Antibody substitutions against a putative pterin-4-alpha-carbinolamine dehydratase

The target is a putative bacterial pterin-4-alpha-carbinolamine dehydratase: MDLLKKKCVPCEGGMPPLNRADAQDYLDEVPSWTLDKDAKRISKEFKFKDFIGAINFVERVADLAEMEGHHPDIHVYYNKVVLELSTHAIGGLSENDFILAAKIDASK

The starting antibody Fv, numbered sequentially along each chain, is: VH: QITLKESGPTLVKPTQTLTLTCTFSGFSLTTFEVRVSWIRQPPGKALEWLALIGAGDLKRNNPSLKSRLTVTKDTSKNQVVLTMTNMDPVDTATYYCARSTPSGYFDYWGQGTLVTVSS VL: DIQMTQSPSSLSTSVGDRVTITCRASQGIYSNLAWYQQKPGKAPKLLIYEASSLQSGVASRFSGSGSGTDFTFTISSLQPEDVATYFCQQGWDYPLTFGQGTKLEIK

In silico complex, binder last:
């Protein structure tokens, strides 16, 4: 699959999330991200030289998230940023989480 | 309204190839959120998941049936086709197509078609 | 493959009674479990998904609970139209697998 060519689409609530096996197949396209034990979330830590570098990255992620209509949880620890992706409307992972993960990786 | 319907032969001889078509309406295989699965149920026995097909290149086959199964789609016709080679009397079952979710649940089912494999 | 084992195999009880059916997975599946109702000659109908979420249009007397390997399906007050076979099914990993079923009858 080519996640960079895809666009996030809204998920309707009440649809069940991806199962473990399907989430793992998507994860293979973004192998630097970590899949949660219950397959409901993926995460990745990004490290920077300094605080300003981290904030600049957060701003780039914000721009991507707004363009896609899909948003990560962003945690900033001085020069480190932890991104967590899930689809809250369905209580787990959707294709959107992996699309955004791929685009974030490509934007560095 | 979401509906699915299975069509194909009801009697197949041993070693022949079974081809079943699922025609559905009320949804399409254009998003990752829906799949079409094939499930069978031998008379009086448990359900067995056979395969699924979704958007793009998404396909899964039950490994116990491996190379016997091929699933294809025609998105413009809202059809999914199951091909199962080398049929045997133990493959006698009611065959269902069903809409499945990414979590692997089957929320809408066709009525089923009984396929008998005998000489 | 993940094996799903149901208990009991069959159950006969009275209208108005509470019905409890259990399902055990051979390995942890978190909450990735569904329950289905199947009446004779008909396709299964999804009742409960993700262990405890009620499918749209399903009566509130049906419920599910559990996580990990042990799951419970409950009918709070049995109705005549609930005579059917009930199946659990795990969606965690492929192949997707079903329990052998529990036949429910009314005395």
């Amino acid at each position: 699959m080519d996640l960079l060519k895809k666009k996030c689409v809204p998920c309707e609530g009440g649809m069940p999330p991806l199962n473990r096996a399907d989430a793992q197949d998507y994860l293979d396209e973004v192998p630097s991200w970590t899949l949660d034990k219950d397959a409901k979330r993926i995460s990745k830590e990004f490290k920077f030289k300094d605080f300003i570098g981290a904030i600049n990255f957060v701003e780039r992620v914000a721009d991507l998230a707004e363009m896609e209509g899909h948003h990560p949880d962003i945690h900033v620890y001085y020069n480190k940023v932890v991104l967590e992706l899930s689809t809250h409307a369905i209580g787990g992972l959707s294709e959107n989480d992996f699309i955004l993960a791929a685009k974030i990786d490509a934007s560095k | 309204q979401i509906t699915l319907k299975e069509s194909g032969p009801t009697l197949v001889k041993p070693t022949q190839t079974l081809t079943l078509t699922c025609t559905f309406s009320g949804f399409s295989l254009t998003t990752f959120e829906v799949r079409v699965s094939w499930i069978r149920q031998p008379p009086g026995k448990a359900l067995e998941w056979l395969a699924l097909i979704g958007a793009g290149d998404l396909k899964r086959n039950n490994p116990s049936l491996k190379s016997r199964l091929t699933v294809t789609k025609d998105t413009s016709k809202n059809q999914v086709v199951l091909t199962m080679t080398n049929m045997d009397p133990v493959d006698t079952a009611t065959y269902y197509c069903a809409r499945s979710t990414p979590s692997g649940y089957f929320d809408y089912w066709g009525q089923g078609t009984l396929v008998t494999v005998s000489s | 493959d993940i094996q799903m084992t149901q208990s009991p195999s069959s159950l006969s009880t009275s209208v108005g009674d509470r019905v409890t059916i259990t399902c055990r997975a051979s390995q942890g599946i978190y909450s990735n479990l569904a329950w289905y109702q199947q009446k004779p000659g008909k396709a299964p109908k999804l009742l409960i998904y993700e262990a405890s979420s009620l499918q749209s249009g399903v009566a509130s007397r049906f419920s599910g609970s559990g996580s990990g390997t042990d799951f419970t399906f409950t009918i709070s007050s049995l109705q005549p139209e609930d005579v059917a076979t009930y199946f659990c099914q795990q969606g965690w990993d492929y192949p997707l697998t079903f329990g052998q079923g529990t036949k429910l009858e009314i005395k």

All structures and effects on binding described here come from a computational model, and none has been measured.

Problem. With the starting antibody as the reference, what does heavy-chain Ser103Val in CDR-H3 do?

Solution. It is predicted to impair binding. Ser103 hydrogen-bonds to the backbone of target Pro17 through both its main chain and its hydroxyl. Valine has no hydroxyl and branches close to the backbone, which may crowd the loop, although the mutant cannot be placed reliably enough to check.

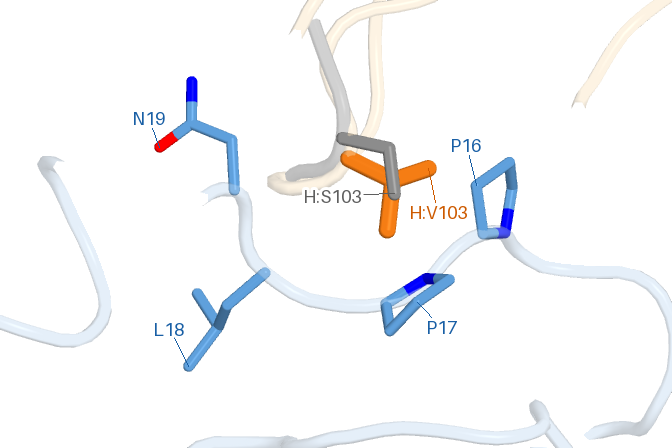
Heavy-chain Ser103Val is overlaid on the reference pose, with the old side chain gray, the new one orange and target Pro16 to Asn19 blue. Each close-up shows one of several predicted models, with close polar atoms joined by dashes; the text goes by what most predictions agree on, which may be fewer bonds.

Problem. How does light-chain Asp93Ile, in CDR-L3, fare?

Solution. This mutant is less likely to bind, by the model. Asp93 forms a salt bridge with target Arg20, which uncharged isoleucine cannot do. The new complex is uncertain, but losing that pairing is a plausible cause.

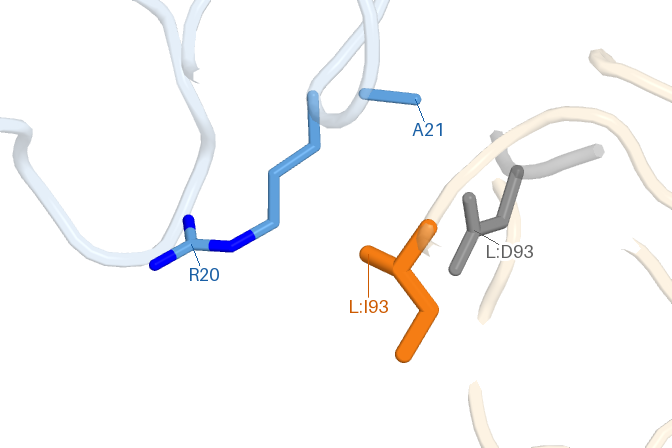
Light-chain Asp93Ile is shown beside target Arg20 and Ala21.

Problem. What if heavy-chain Pro102Val in CDR-H3 comes together with light-chain Asp93Trp?

Solution. The pair is expected to reduce affinity. In the reference, Pro102 rests against target Leu18 and shares a backbone hydrogen bond with Asn19. Valine may loosen the loop, while tryptophan removes the charge facing target Arg20. No dependable pose emerges, and either substitution could be responsible.

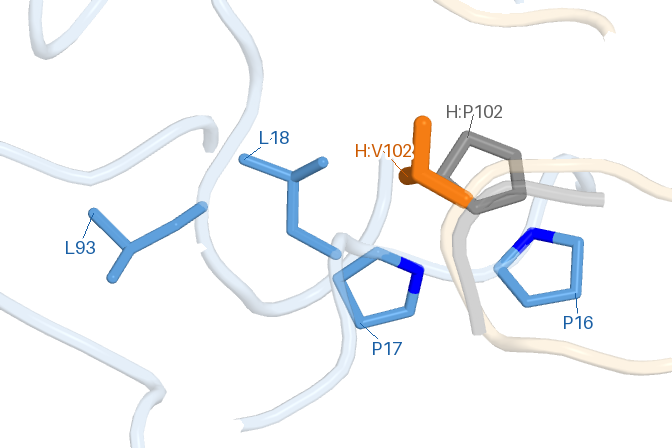
Heavy-chain Pro102Val is laid onto the reference pose near target Pro16, Pro17, Leu18 and Leu93.

Problem. What follows from heavy-chain Tyr105Asp in CDR-H3 plus light-chain Asp93Tyr?

Solution. The combination is predicted to be damaging, and its binding geometry is unresolved. Tyr105 has no lasting contact with the target, so any effect there may be indirect. Tyrosine at light-chain 93 again gives up the salt bridge to target Arg20, but the two effects cannot be separated.

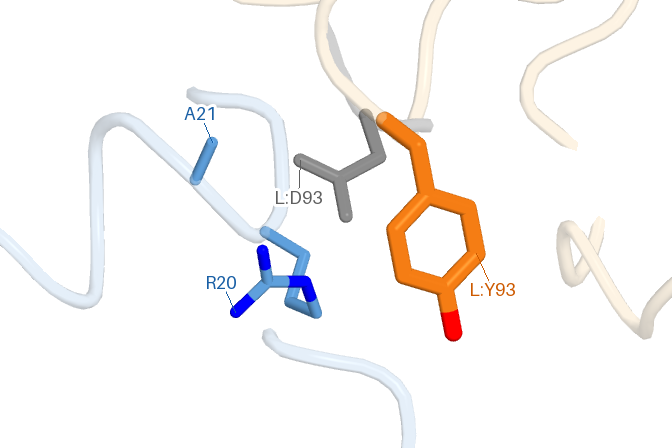
Light-chain Asp93Tyr is superimposed on the reference pose by target Arg20 and Ala21.

Problem. How does heavy-chain Arg60Tyr in CDR-H2 compare with the reference?

Solution. By the model, it is less likely to bind. Arg60 makes salt bridges with Asp22 and Asp25 on a target helix. A neutral ring probably suits this acidic patch less well than a positive charge, though the model settles on no clear arrangement for it.

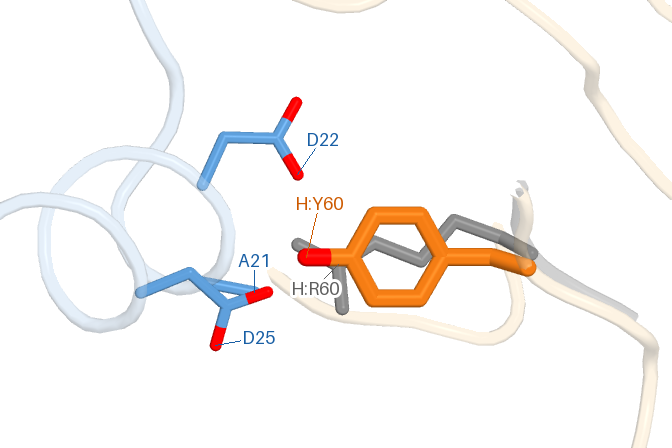
Heavy-chain Arg60Tyr is overlaid on the reference pose with target Ala21, Asp22 and Asp25.

Problem. What happens with heavy-chain Val34Tyr in CDR-H1 and heavy-chain Ser103Gly together?

Solution. They are predicted to improve binding greatly, and this mutant becomes the reference. Position 34 makes no steady target contact with either side chain. Gly103 trades serine's hydrogen bonds to target Pro17 for a backbone hydrogen bond to Asn19, and the antibody shifts on the target. Heavy-chain Phe32 leaves target Glu95 for Met1 and Asp25. Heavy-chain Arg35 and Arg60 both lose their salt bridges to target Asp22, and Arg35 gains one to Asp25.

Small, flexible glycine may allow a fit that neither serine nor valine can reach. Tyr34 could also be reshaping the loops from within, so neither substitution earns the credit alone.

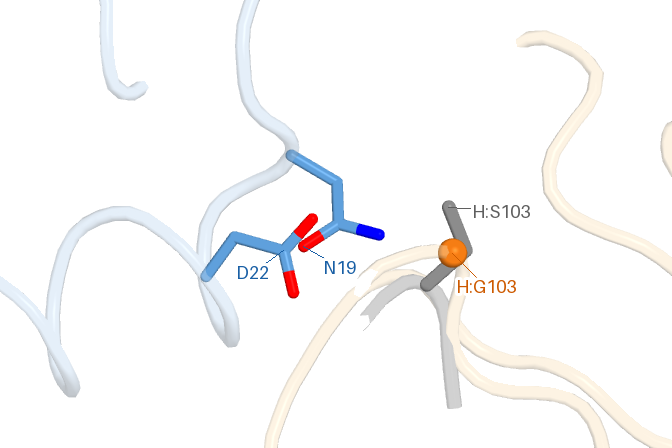
Heavy-chain Ser103Gly is shown near target Asn19 and Asp22, with the previous antibody laid onto the new pose.

Problem. On this new reference, what does heavy-chain Pro102Arg do?

Solution. It is predicted to be tolerated, with no clear gain, and is not kept. Pro102 now only grazes target Asp22. Arginine lies against Asp22 and Tyr26, hydrogen-bonds to Tyr26 and forms a salt bridge with Glu95. The cost of immobilizing and desolvating a long, charged side chain may cancel what these contacts offer.

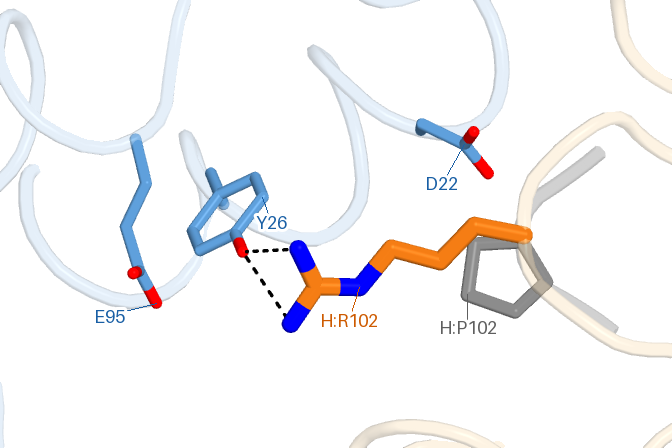
Heavy-chain Pro102Arg appears among target Asp22, Tyr26 and Glu95.

Problem. What comes of pairing heavy-chain Phe32Met in CDR-H1 with heavy-chain Arg60Tyr?

Solution. This is expected to reduce affinity sharply. Phe32 lies against target Met1, Asp25 and Tyr26, while Arg60 now pairs with Asp25 and Asp28 and hydrogen-bonds to the backbone of Gln24. The mutant, which has no trustworthy pose, loses both a flat packing surface and a positive charge. The earlier Arg60Tyr result suggests that the charge matters, but the share owed to methionine is unknown.

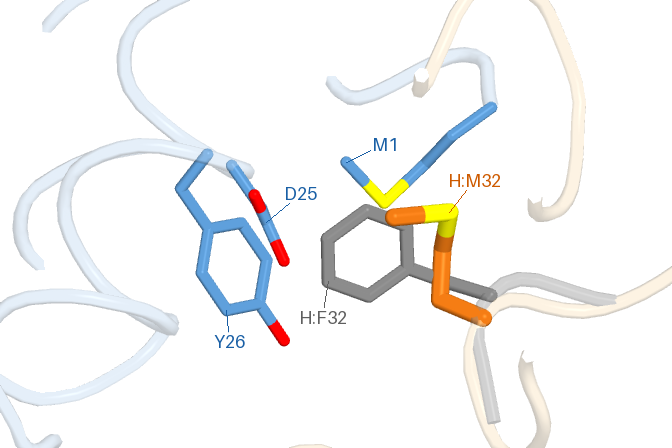
Heavy-chain Phe32Met is laid onto the reference pose beside target Met1, Asp25 and Tyr26.

Problem. What is the effect of light-chain Asp93Lys?

Solution. It is predicted to be severely damaging. Asp93 both touches target Arg20 and pairs with its charge. Lysine would put one positive group beside another, so repulsion is a reasonable inference, though the mutant's position is uncertain. The loss of the salt bridge fits every replacement tried here.

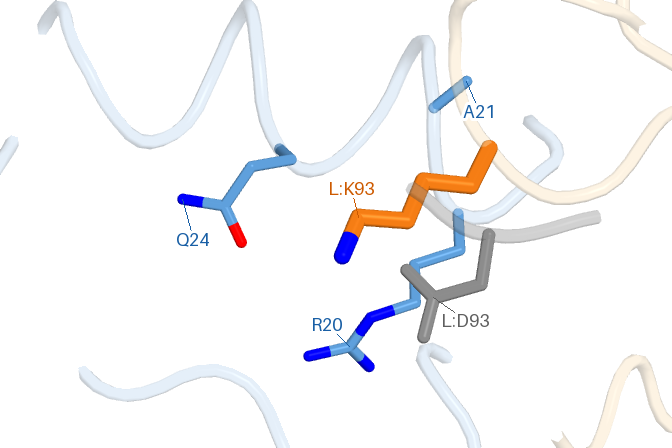
Light-chain Asp93Lys is drawn with target Arg20, Ala21 and Gln24.

Problem. One position along CDR-L3, how does light-chain Tyr94Ile behave?

Solution. The model finds this mutant far less likely to bind and cannot place it with confidence. Tyr94 covers target Ala21 and Asp25 and hydrogen-bonds to Asp25. Isoleucine is shorter and has no polar group, so it probably supplies neither the reach nor the bond.

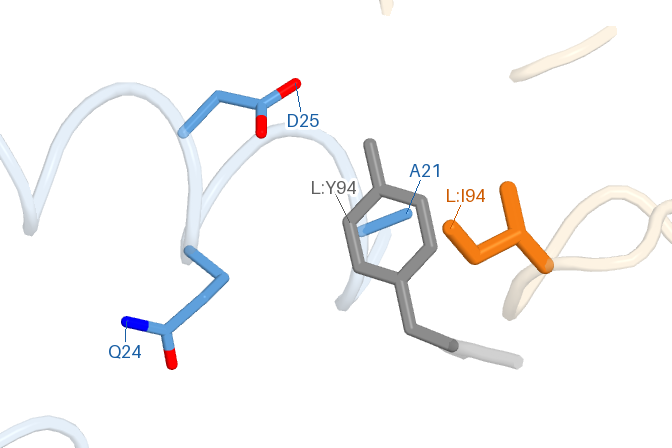
Light-chain Tyr94Ile is shown next to target Ala21, Gln24 and Asp25.

Problem. What about heavy-chain Arg60Ala combined with light-chain Trp92Glu in CDR-L3?

Solution. Together they are predicted to impair binding greatly. Trp92 contacts target Asn19, Arg20, Asp38 and Ala39, and its main chain hydrogen-bonds to those of Arg20 and Ala21. Glutamate removes the broad ring and could bring a negative charge near Asp38, while alanine at heavy-chain 60 cannot pair with target Asp25 or Asp28. The complex is poorly defined, and both changes may contribute.

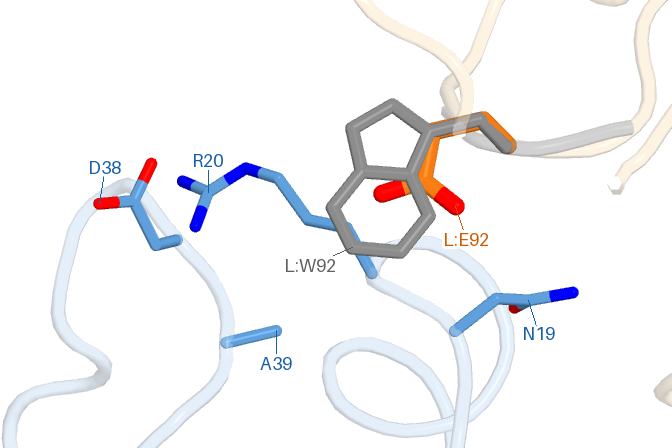
Light-chain Trp92Glu is superimposed on the reference pose among target Asn19, Arg20, Asp38 and Ala39.

Problem. Over in CDR-L1, what does light-chain Tyr30Gln do?

Solution. It is expected to leave affinity about the same, and the reference stands. Tyr30 only brushes target Asp38 and Lys40, and glutamine keeps a faint contact with Lys40, so the ring seems to contribute little. Heavy-chain Phe32 also loses its packing against target Asp25 and Tyr26, without evident cost.

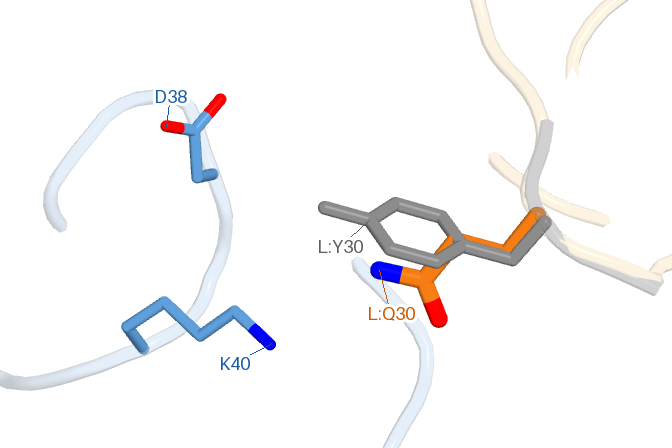
Light-chain Tyr30Gln appears beside target Asp38 and Lys40.

Problem. Back in CDR-H3, how does heavy-chain Pro102Leu fare?

Solution. It is expected to enhance affinity substantially and joins the reference. Leucine packs against target Asp22, which proline hardly reaches, and heavy-chain Arg35 regains its salt bridge to that residue. Arginine at position 102 also reaches Asp22, yet brings no gain, so leucine's advantage may lie in filling the space without burying a charge. The earlier valine says little here, since it comes with a second substitution and precedes the shift in pose.

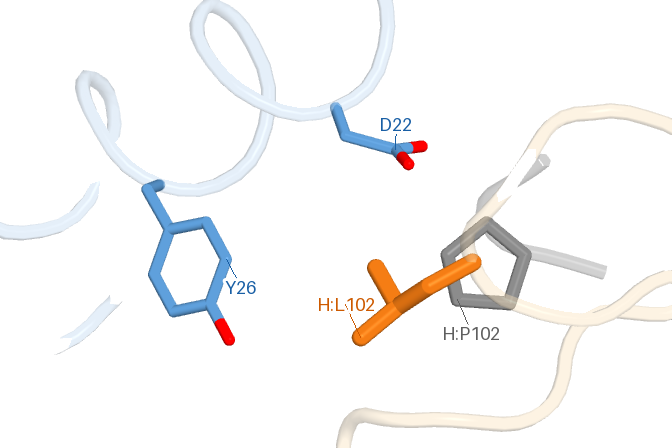
Heavy-chain Pro102Leu is drawn with target Asp22 and Tyr26.

Problem. What does the neighboring substitution, heavy-chain Thr101Leu, bring?

Solution. It is predicted to be tolerated without benefit, so threonine stays. In this pose neither side chain holds a steady contact with the target. The salt bridge between heavy-chain Arg35 and target Asp22 disappears, which suggests that it is not the main source of the gain from Leu102.

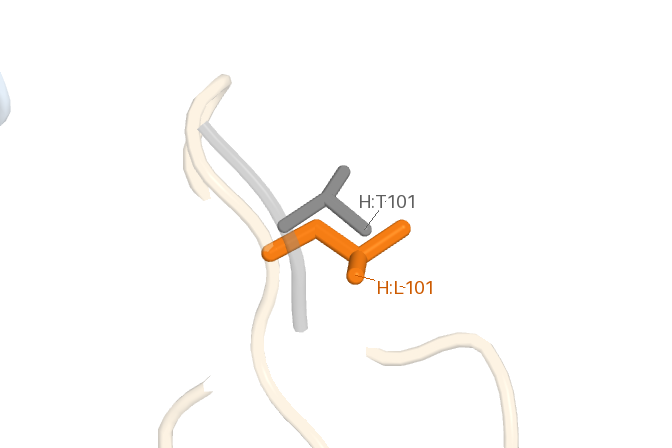
Heavy-chain Thr101Leu is shown with no target residue near enough to draw.

Problem. What happens with light-chain Gly91Thr in CDR-L3?

Solution. This substitution is predicted to be advantageous and is carried forward. Glycine and threonine both use their backbone to hydrogen-bond to target Asn19, so the contacts do not explain the gain. Threonine might steady the loop by restricting its backbone.

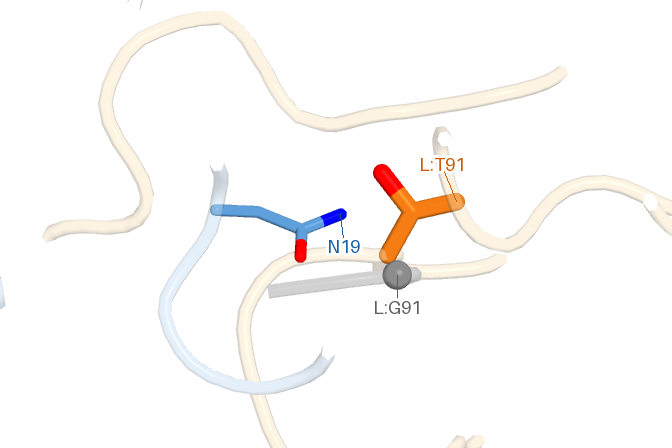
Light-chain Gly91Thr is shown beside target Asn19.

The best design overall carries heavy-chain Val34Tyr, Pro102Leu and Ser103Gly with light-chain Gly91Thr. By the model, it is far more likely to bind than the starting antibody, and its interface is predicted with confidence.

Its sequence is: VH: QITLKESGPTLVKPTQTLTLTCTFSGFSLTTFEYRVSWIRQPPGKALEWLALIGAGDLKRNNPSLKSRLTVTKDTSKNQVVLTMTNMDPVDTATYYCARSTLGGYFDYWGQGTLVTVSS VL: DIQMTQSPSSLSTSVGDRVTITCRASQGIYSNLAWYQQKPGKAPKLLIYEASSLQSGVASRFSGSGSGTDFTFTISSLQPEDVATYFCQQTWDYPLTFGQGTKLEIK

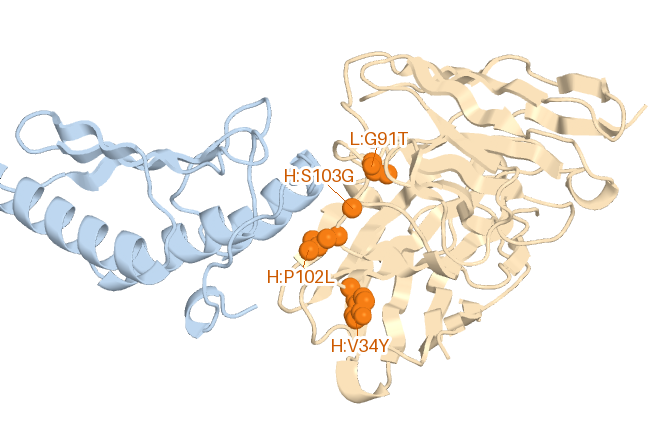
The whole final complex shows the target in pale blue and the antibody in pale orange, with side chains that differ from the start as orange spheres.

What, then, does this target want? The predictions favor a binder that grips the stretch from Asn19 to Asp28 and the nearby loop from Asp38 to Lys40. On the light chain, that means a broad aromatic at 92, an acid at 93 facing target Arg20, and a tyrosine at 94 reaching target Asp25, with threonine preferred to glycine at 91. On the heavy chain, they favor arginine at 60 against target Asp25 and Asp28, with Arg35 and Phe32 also meeting the helix. Uncharged leucine suits heavy-chain 102, and glycine at 103 is favored in company with Tyr34.

Light-chain 30 and heavy-chain 101 appear more forgiving. The predictions advise against removing or reversing the complementary charges, replacing the CDR-L3 aromatics with smaller side chains, or putting branched valine at heavy-chain 103.